# Mutational analysis of a nanobody designed against a DUF1064 protein

The target was a DUF1064 domain-containing protein from Eubacteriales: MPESEKRYYRDVILPKVACGLVVKVQEQIVFELLPEKAYCGLKLPKARYKPDFVLTYEDGTVEIVEVKSRFTRRMQRDYIYRRRLFIDLVAEPRGWKFTEWYADKED

The starting binder was a 120-residue nanobody (VHH): EVQLVESGGGLVQAGGSLRLSCAASGFTSSDNLMTWYRQAPGKEREWVAAIYSDGIAGYADSVKGRFTISRDNSKNTVYLQMNSLKPEDTAVYYCNVKPIYGGIVSRSYWGQGTQVTVSS

The site combined a helical surface of the target, including Tyr9, Arg10, Leu14, Val17 and Ala18, with a strand comprising Val23, Lys24 and Val25. Binder residues Leu33 (CDR1), Trp47 (framework), Tyr52 and Ile56 (both CDR2) covered the helical surface, while binder Tyr37 and Lys98 hydrogen-bonded to the backbone of target Ala18. CDR3 residues 103 to 105 ran alongside the strand. Numbering is sequential along each chain and follows no antibody scheme.

All structures and binding outcomes reported here were predicted by a model, and none was measured experimentally.

## 1. Y52F

Given Y52F in CDR2, the model expected improved binding, and this design became the running best. Phe52 kept the tyrosine's contacts with target Tyr9 and Leu14 and added Val17. Binder Leu33 and Lys98 gained packing against target Leu14 and Ala18, respectively, while binder Trp47 lost target Pro15 and Ala18. Removing the hydroxyl probably suited the ring to this largely nonpolar patch.

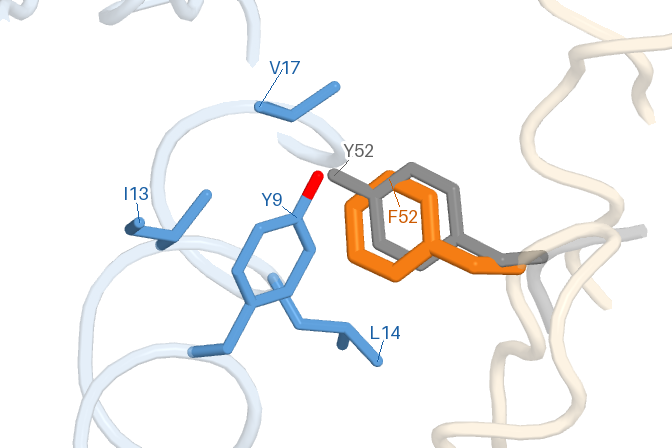
Y52F, with the old side chain in gray, the new one in orange, and target Tyr9, Ile13, Leu14 and Val17 in blue. In every panel, a dashed line is a polar contact in that particular model; some don't hold up in repeat predictions, and the text doesn't count them.

## 2. G102R

G102R in CDR3 made predicted binding far weaker and was discarded. Gly102 had only grazed target Lys24, and the arginine variant could not be placed reliably on the target. So marginal a contact did not explain the loss.

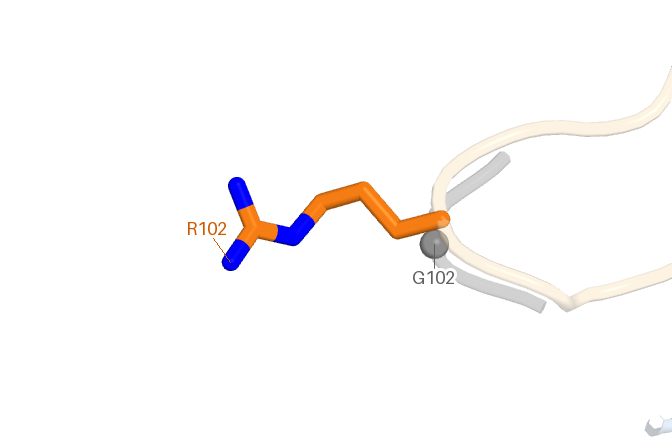
G102R, with no target residue near enough to be drawn.

## 3. D54N

For D54N in CDR2, the predicted outcome was a gain of affinity, and the mutation was carried forward. Asp54 had made no consistent contact, whereas Asn54 brushed target Tyr9, and nearby binder Ile56 gained packing against target Lys6. Removing a charge at the rim may have helped the loop settle against the helix.

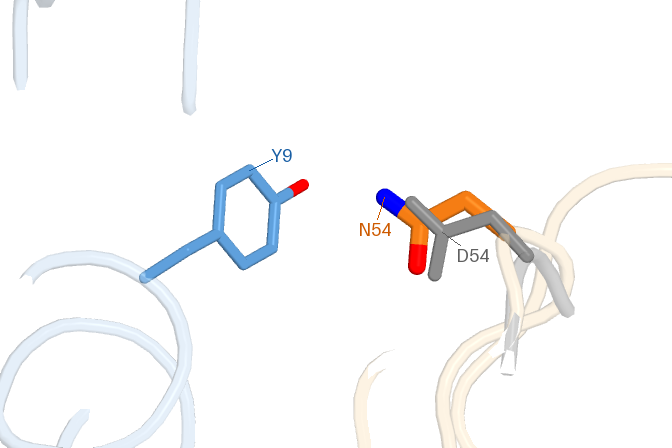
D54N beside target Tyr9.

## 4. G103N and I104V

The CDR3 pair G103N and I104V was predicted to bind worse and was not kept. Gly103 had formed a backbone hydrogen bond with target Val25, and Ile104 had rested against target Lys24. In a shifted pose, Asn103 only skimmed target Thr99 and Val104 had no stable partner. Binder Tyr37 and Ile56 also lost their respective contacts with target Ala18 and Lys6. Disrupted strand pairing was a likely cause, though neither mutation was tested alone.

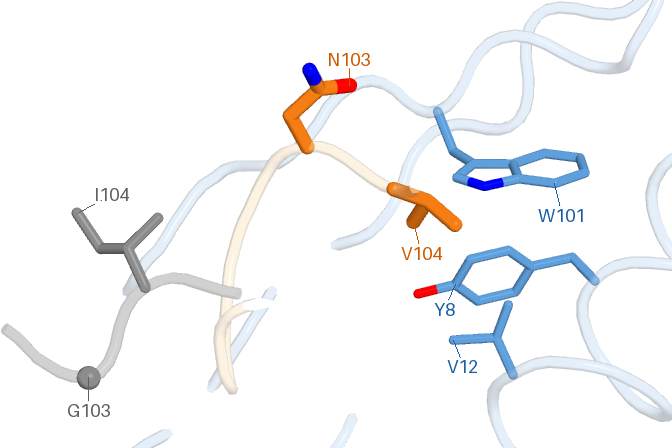
G103N and I104V near target Tyr8, Val12 and Trp101, with the old binder overlaid on the new pose.

## 5. F52V and G103Y

Where F52V and G103Y were made together, modelled affinity fell sharply, and the running best stood. The binder adopted a different pose. Val52 had only a glancing contact with target Cys19 in place of the ring's packing on Tyr9, Leu14 and Val17. Tyr103 grazed target Asp59 and Thr61, without the backbone bond to Val25. The pair appeared to undermine both halves of the interface, but their effects could not be separated.

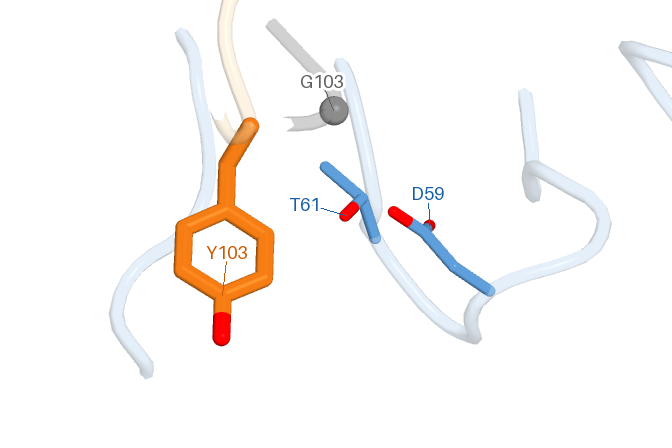
G103Y near target Asp59 and Thr61, with the old binder overlaid on the new pose.

## 6. A57G and G58S

The CDR2 variant with A57G and G58S gave a predicted affinity gain and became the running best. Both original residues had lightly touched target Arg10 and Leu14. Gly57 still did, while Ser58 packed against Leu14. Binder Tyr37 lost its hydrogen bond to target Ala18, and binder Trp47 its packing on Leu14, suggesting that these framework contacts were dispensable. Serine may have filled a small gap, or glycine may have relaxed the backbone.

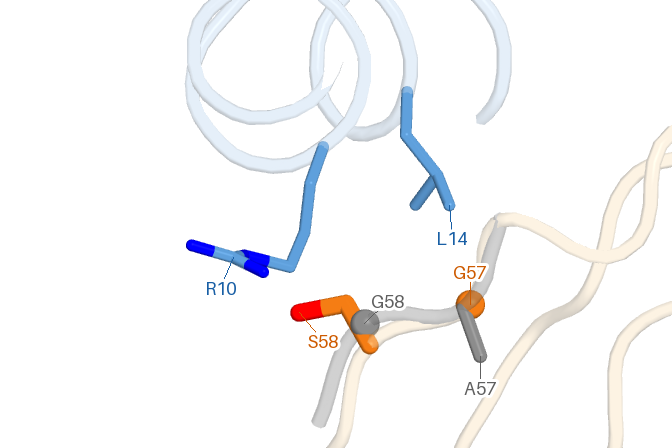
A57G and G58S with target Arg10 and Leu14.

## 7. I56L

Given I56L in CDR2, the model expected essentially unaltered binding, so Ile56 was retained. Both side chains packed against target Lys6, Tyr9 and Arg10. This surface, offering a ring and two long, flexible side chains, apparently accommodated either branching pattern.

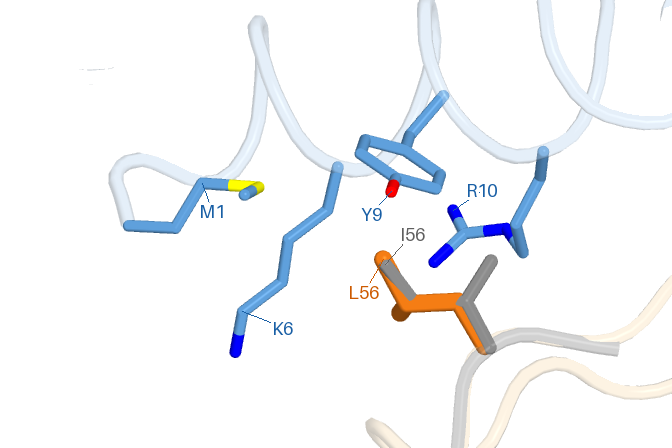
I56L with target Met1, Lys6, Tyr9 and Arg10.

## 8. L33R

L33R in CDR1 made computed binding much weaker and was rejected. Leu33 had sat against target Leu14, Val17 and Ala18, and the variant yielded no dependable pose. These nonpolar side chains probably could not compensate for removing a charged group from water.

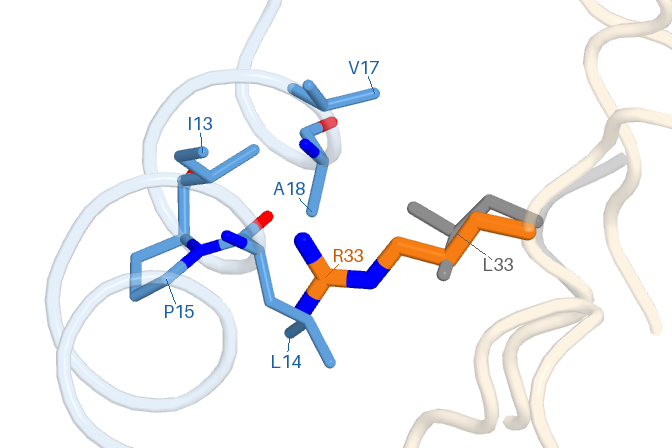
L33R overlaid on the earlier pose, with target Ile13, Leu14, Pro15, Val17 and Ala18.

## 9. V105L

For V105L in CDR3, the prediction was a large loss of affinity, and valine stayed. Val105 had bridged helix and strand, packing against target Val17 and Val23 while forming a backbone hydrogen bond with Val23. The model could not position the leucine variant with confidence. The junction may have been too tight for an extra carbon, or may have depended on the preference of β-branched valine for an extended backbone.

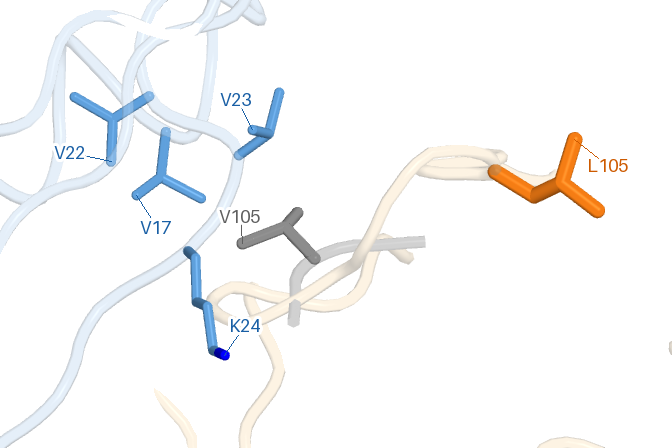
V105L overlaid on the earlier pose, with target Val17, Val22, Val23 and Lys24.

## 10. F52Y and N54G

The CDR2 pair F52Y and N54G was predicted to bind far worse and was dropped. Phe52 had packed against target Tyr9, Leu14 and Val17, with Asn54 just reaching Tyr9. The variant's placement was uncertain. Design 1 pointed to the restored hydroxyl as a liability, but a contribution from Gly54 could not be excluded.

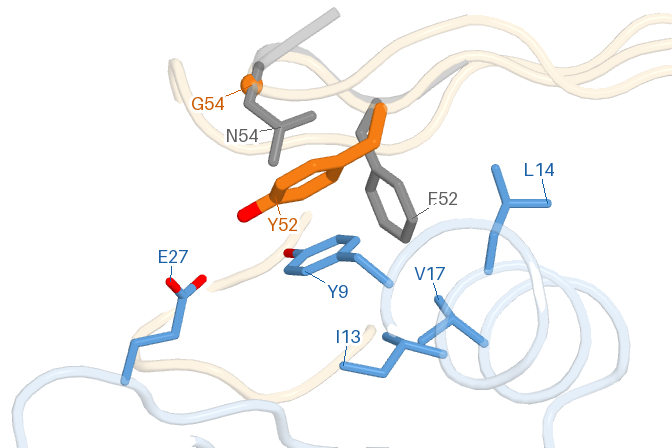
F52Y and N54G overlaid on the earlier pose, with target Tyr9, Ile13, Leu14, Val17 and Glu27.

## 11. G103M and I104E

Where G103M and I104E were introduced in CDR3, predicted affinity dropped steeply, and neither was kept. The original residues had supplied the backbone bond to target Val25 and packing on Lys24. Although glutamate could in principle pair with that lysine, no reliable complex emerged. As in designs 4 and 5, strand pairing may have needed glycine's small size or backbone freedom, but a second mutation again confounded the result.

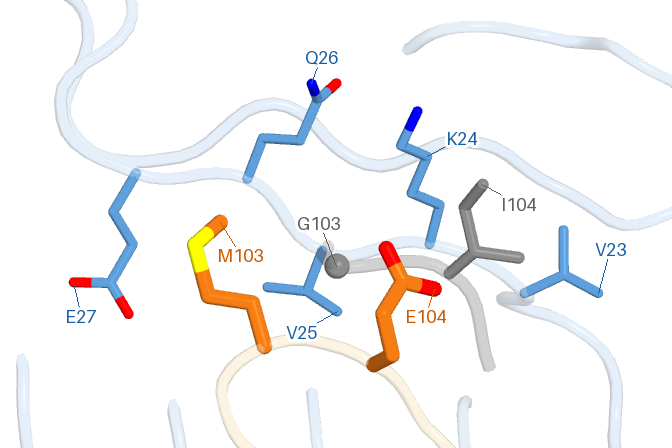
G103M and I104E with target Val23, Lys24, Val25, Gln26 and Glu27.

## 12. G102N

The G102N variant roughly matched the running best in predicted affinity and was not adopted. Like glycine, Asn102 made only slight contact with target Lys24, consistent with a peripheral position where a polar side chain added little.

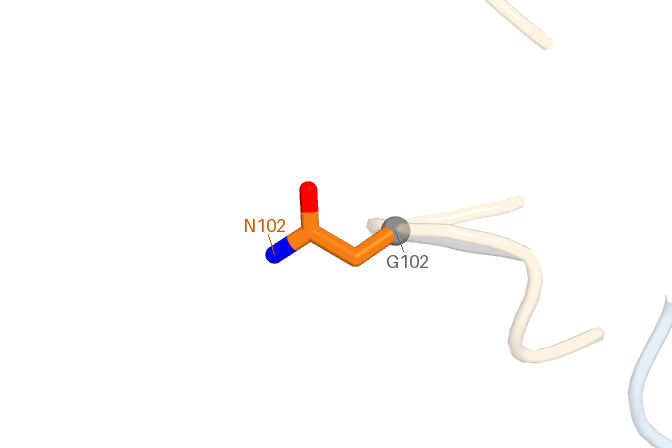
G102N, with no target residue within drawing distance.

## 13. G102K

Given G102K, the model expected about the same binding, and Gly102 remained. Lys102 likewise only brushed target Lys24. Positive charge alone therefore seemed unlikely to explain the arginine result in design 2, although that mutation had been made in an earlier background.

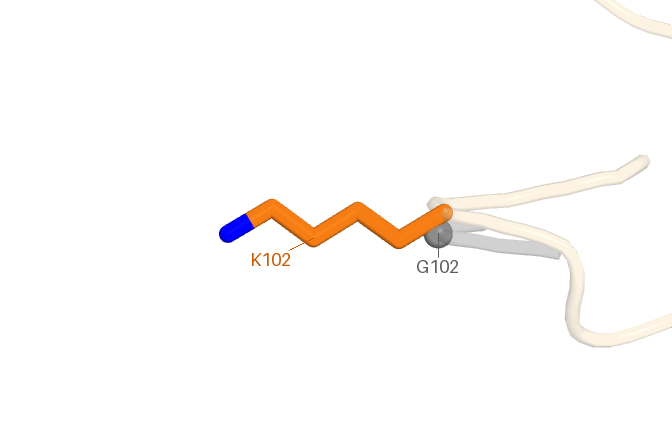
G102K, with no target residue close enough to appear.

## 14. F52Y

F52Y alone made predicted binding far weaker, so Phe52 was retained. Phenylalanine had covered target Tyr9, Leu14 and Val17, whereas the tyrosine variant had no well-defined pose. The hydroxyl was thus sufficient for a large computed loss without N54G, plausibly because it brought a polar group against a hydrophobic patch.

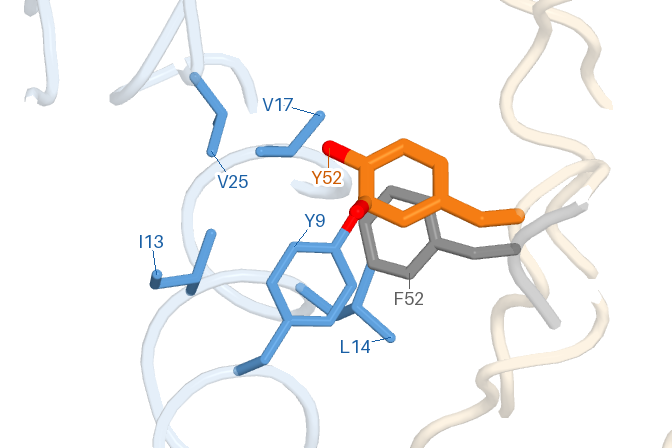
F52Y with target Tyr9, Ile13, Leu14, Val17 and Val25.

## 15. L33M

For L33M, the predicted outcome was a loss of affinity, and leucine was kept. Met33 still packed against target Val17 and Ala18 but no longer against Leu14. Hydrophobicity alone seemed insufficient, as branched leucine covered this patch more fully than linear methionine.

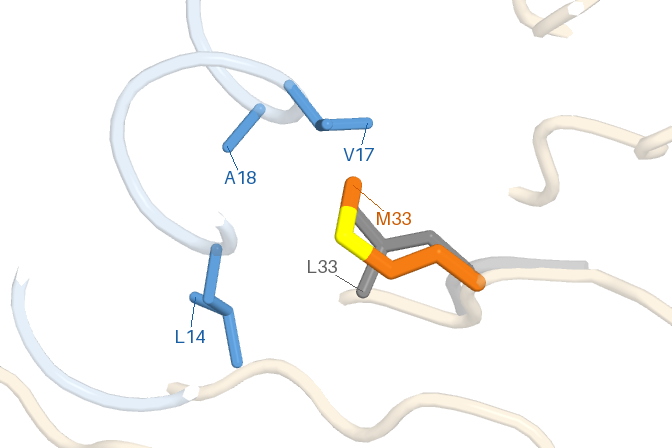
L33M with target Leu14, Val17 and Ala18.

## 16. L33E

L33E was predicted to bind far worse and was discarded. It replaced the leucine lying against target Leu14, Val17 and Ala18, and the model found no trustworthy arrangement of the complex. Together with L33R, this suggested that the patch disfavored charge of either sign.

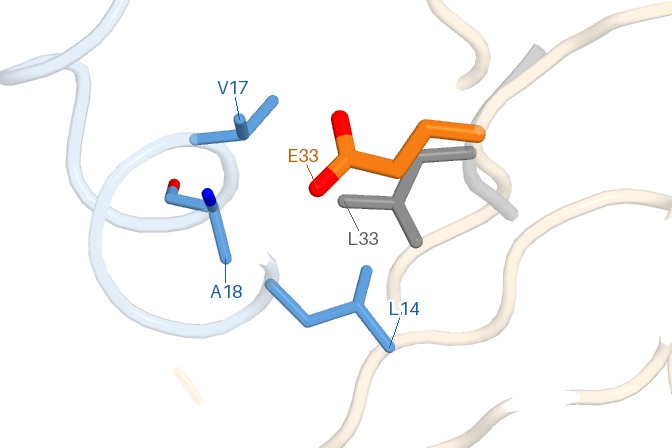
L33E with target Leu14, Val17 and Ala18.

## 17. I104L

Where I104L was made, modelled affinity was roughly preserved, and the running best was unchanged. Ile104 had packed against target Lys24, while Leu104 touched Val23 and Lys24 only lightly. Close side-chain packing at this CDR3 position therefore appeared to matter little.

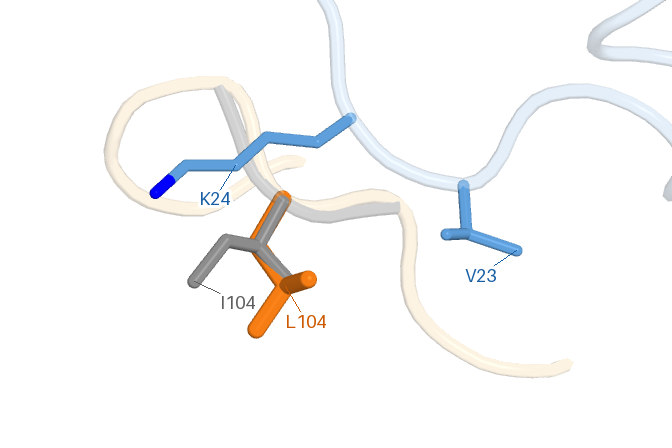
I104L with target Val23 and Lys24.

## 18. L33Y and F52Y

The variant with L33Y and F52Y showed a large predicted affinity loss and was rejected. Compared with leucine, Tyr33 kept target Leu14 and Val17, lost Ala18, and added packing and a hydrogen bond with Tyr9. Binder Tyr52 retained only target Tyr9, giving up Leu14 and Val17, and binder Lys98 lost its packing on Val17 and Ala18.

In the framework, Tyr37 regained its bond to target Ala18, and Trp47 its contacts with target Pro15 and Ala18, but these did not compensate. The bulkier Tyr33 may have crowded residue 52 off the patch, although F52Y alone had already been very damaging.

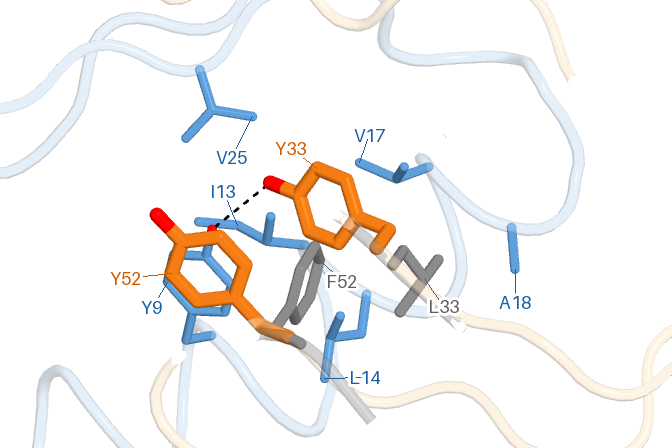
L33Y and F52Y with target Tyr9, Ile13, Leu14, Val17, Ala18 and Val25.

## Final design

Design 6 was the overall best, carrying Y52F, D54N, A57G and G58S. It had a confidently modelled interface and was predicted to bind far better than the starting nanobody.

Its sequence was: EVQLVESGGGLVQAGGSLRLSCAASGFTSSDNLMTWYRQAPGKEREWVAAIFSNGIGSYADSVKGRFTISRDNSKNTVYLQMNSLKPEDTAVYYCNVKPIYGGIVSRSYWGQGTQVTVSS

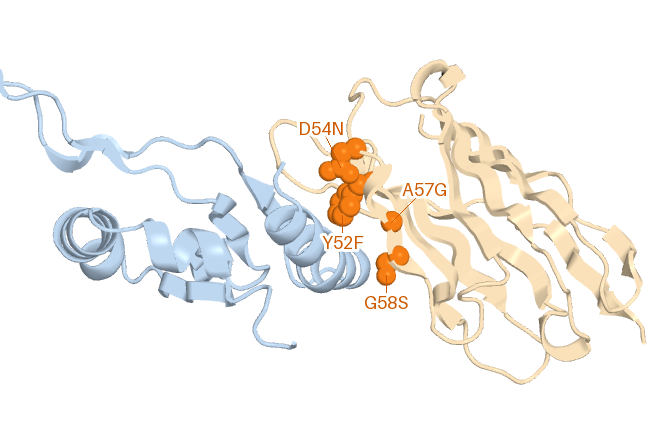
The final complex, with the target in pale blue, the binder in pale orange, and side chains that differ from the start as orange spheres.

## What the target wants from a binder

On the helical surface, the predictions favored well-fitted nonpolar side chains: binder Leu33 against target Leu14, Val17 and Ala18, and binder Phe52 against target Tyr9, Leu14 and Val17. Around this core they favored neutral Asn54 over aspartate, either isoleucine or leucine at 56, and Gly57 together with Ser58. Binder Ala50 and Lys98 also packed on this surface in the final model but were never varied.

Along the target strand, they favored backbone hydrogen bonds from binder Gly103 to target Val25 and from binder Val105 to target Val23. The neighboring binder positions were more permissive, accepting leucine at 104 and asparagine or lysine at 102, without benefit.

The predictions argued against charge or methionine at binder position 33, tyrosine at 52, leucine at 105 and, for unexplained reasons, arginine at 102. They also supported leaving Gly103 in place, although it was only ever replaced alongside another mutation.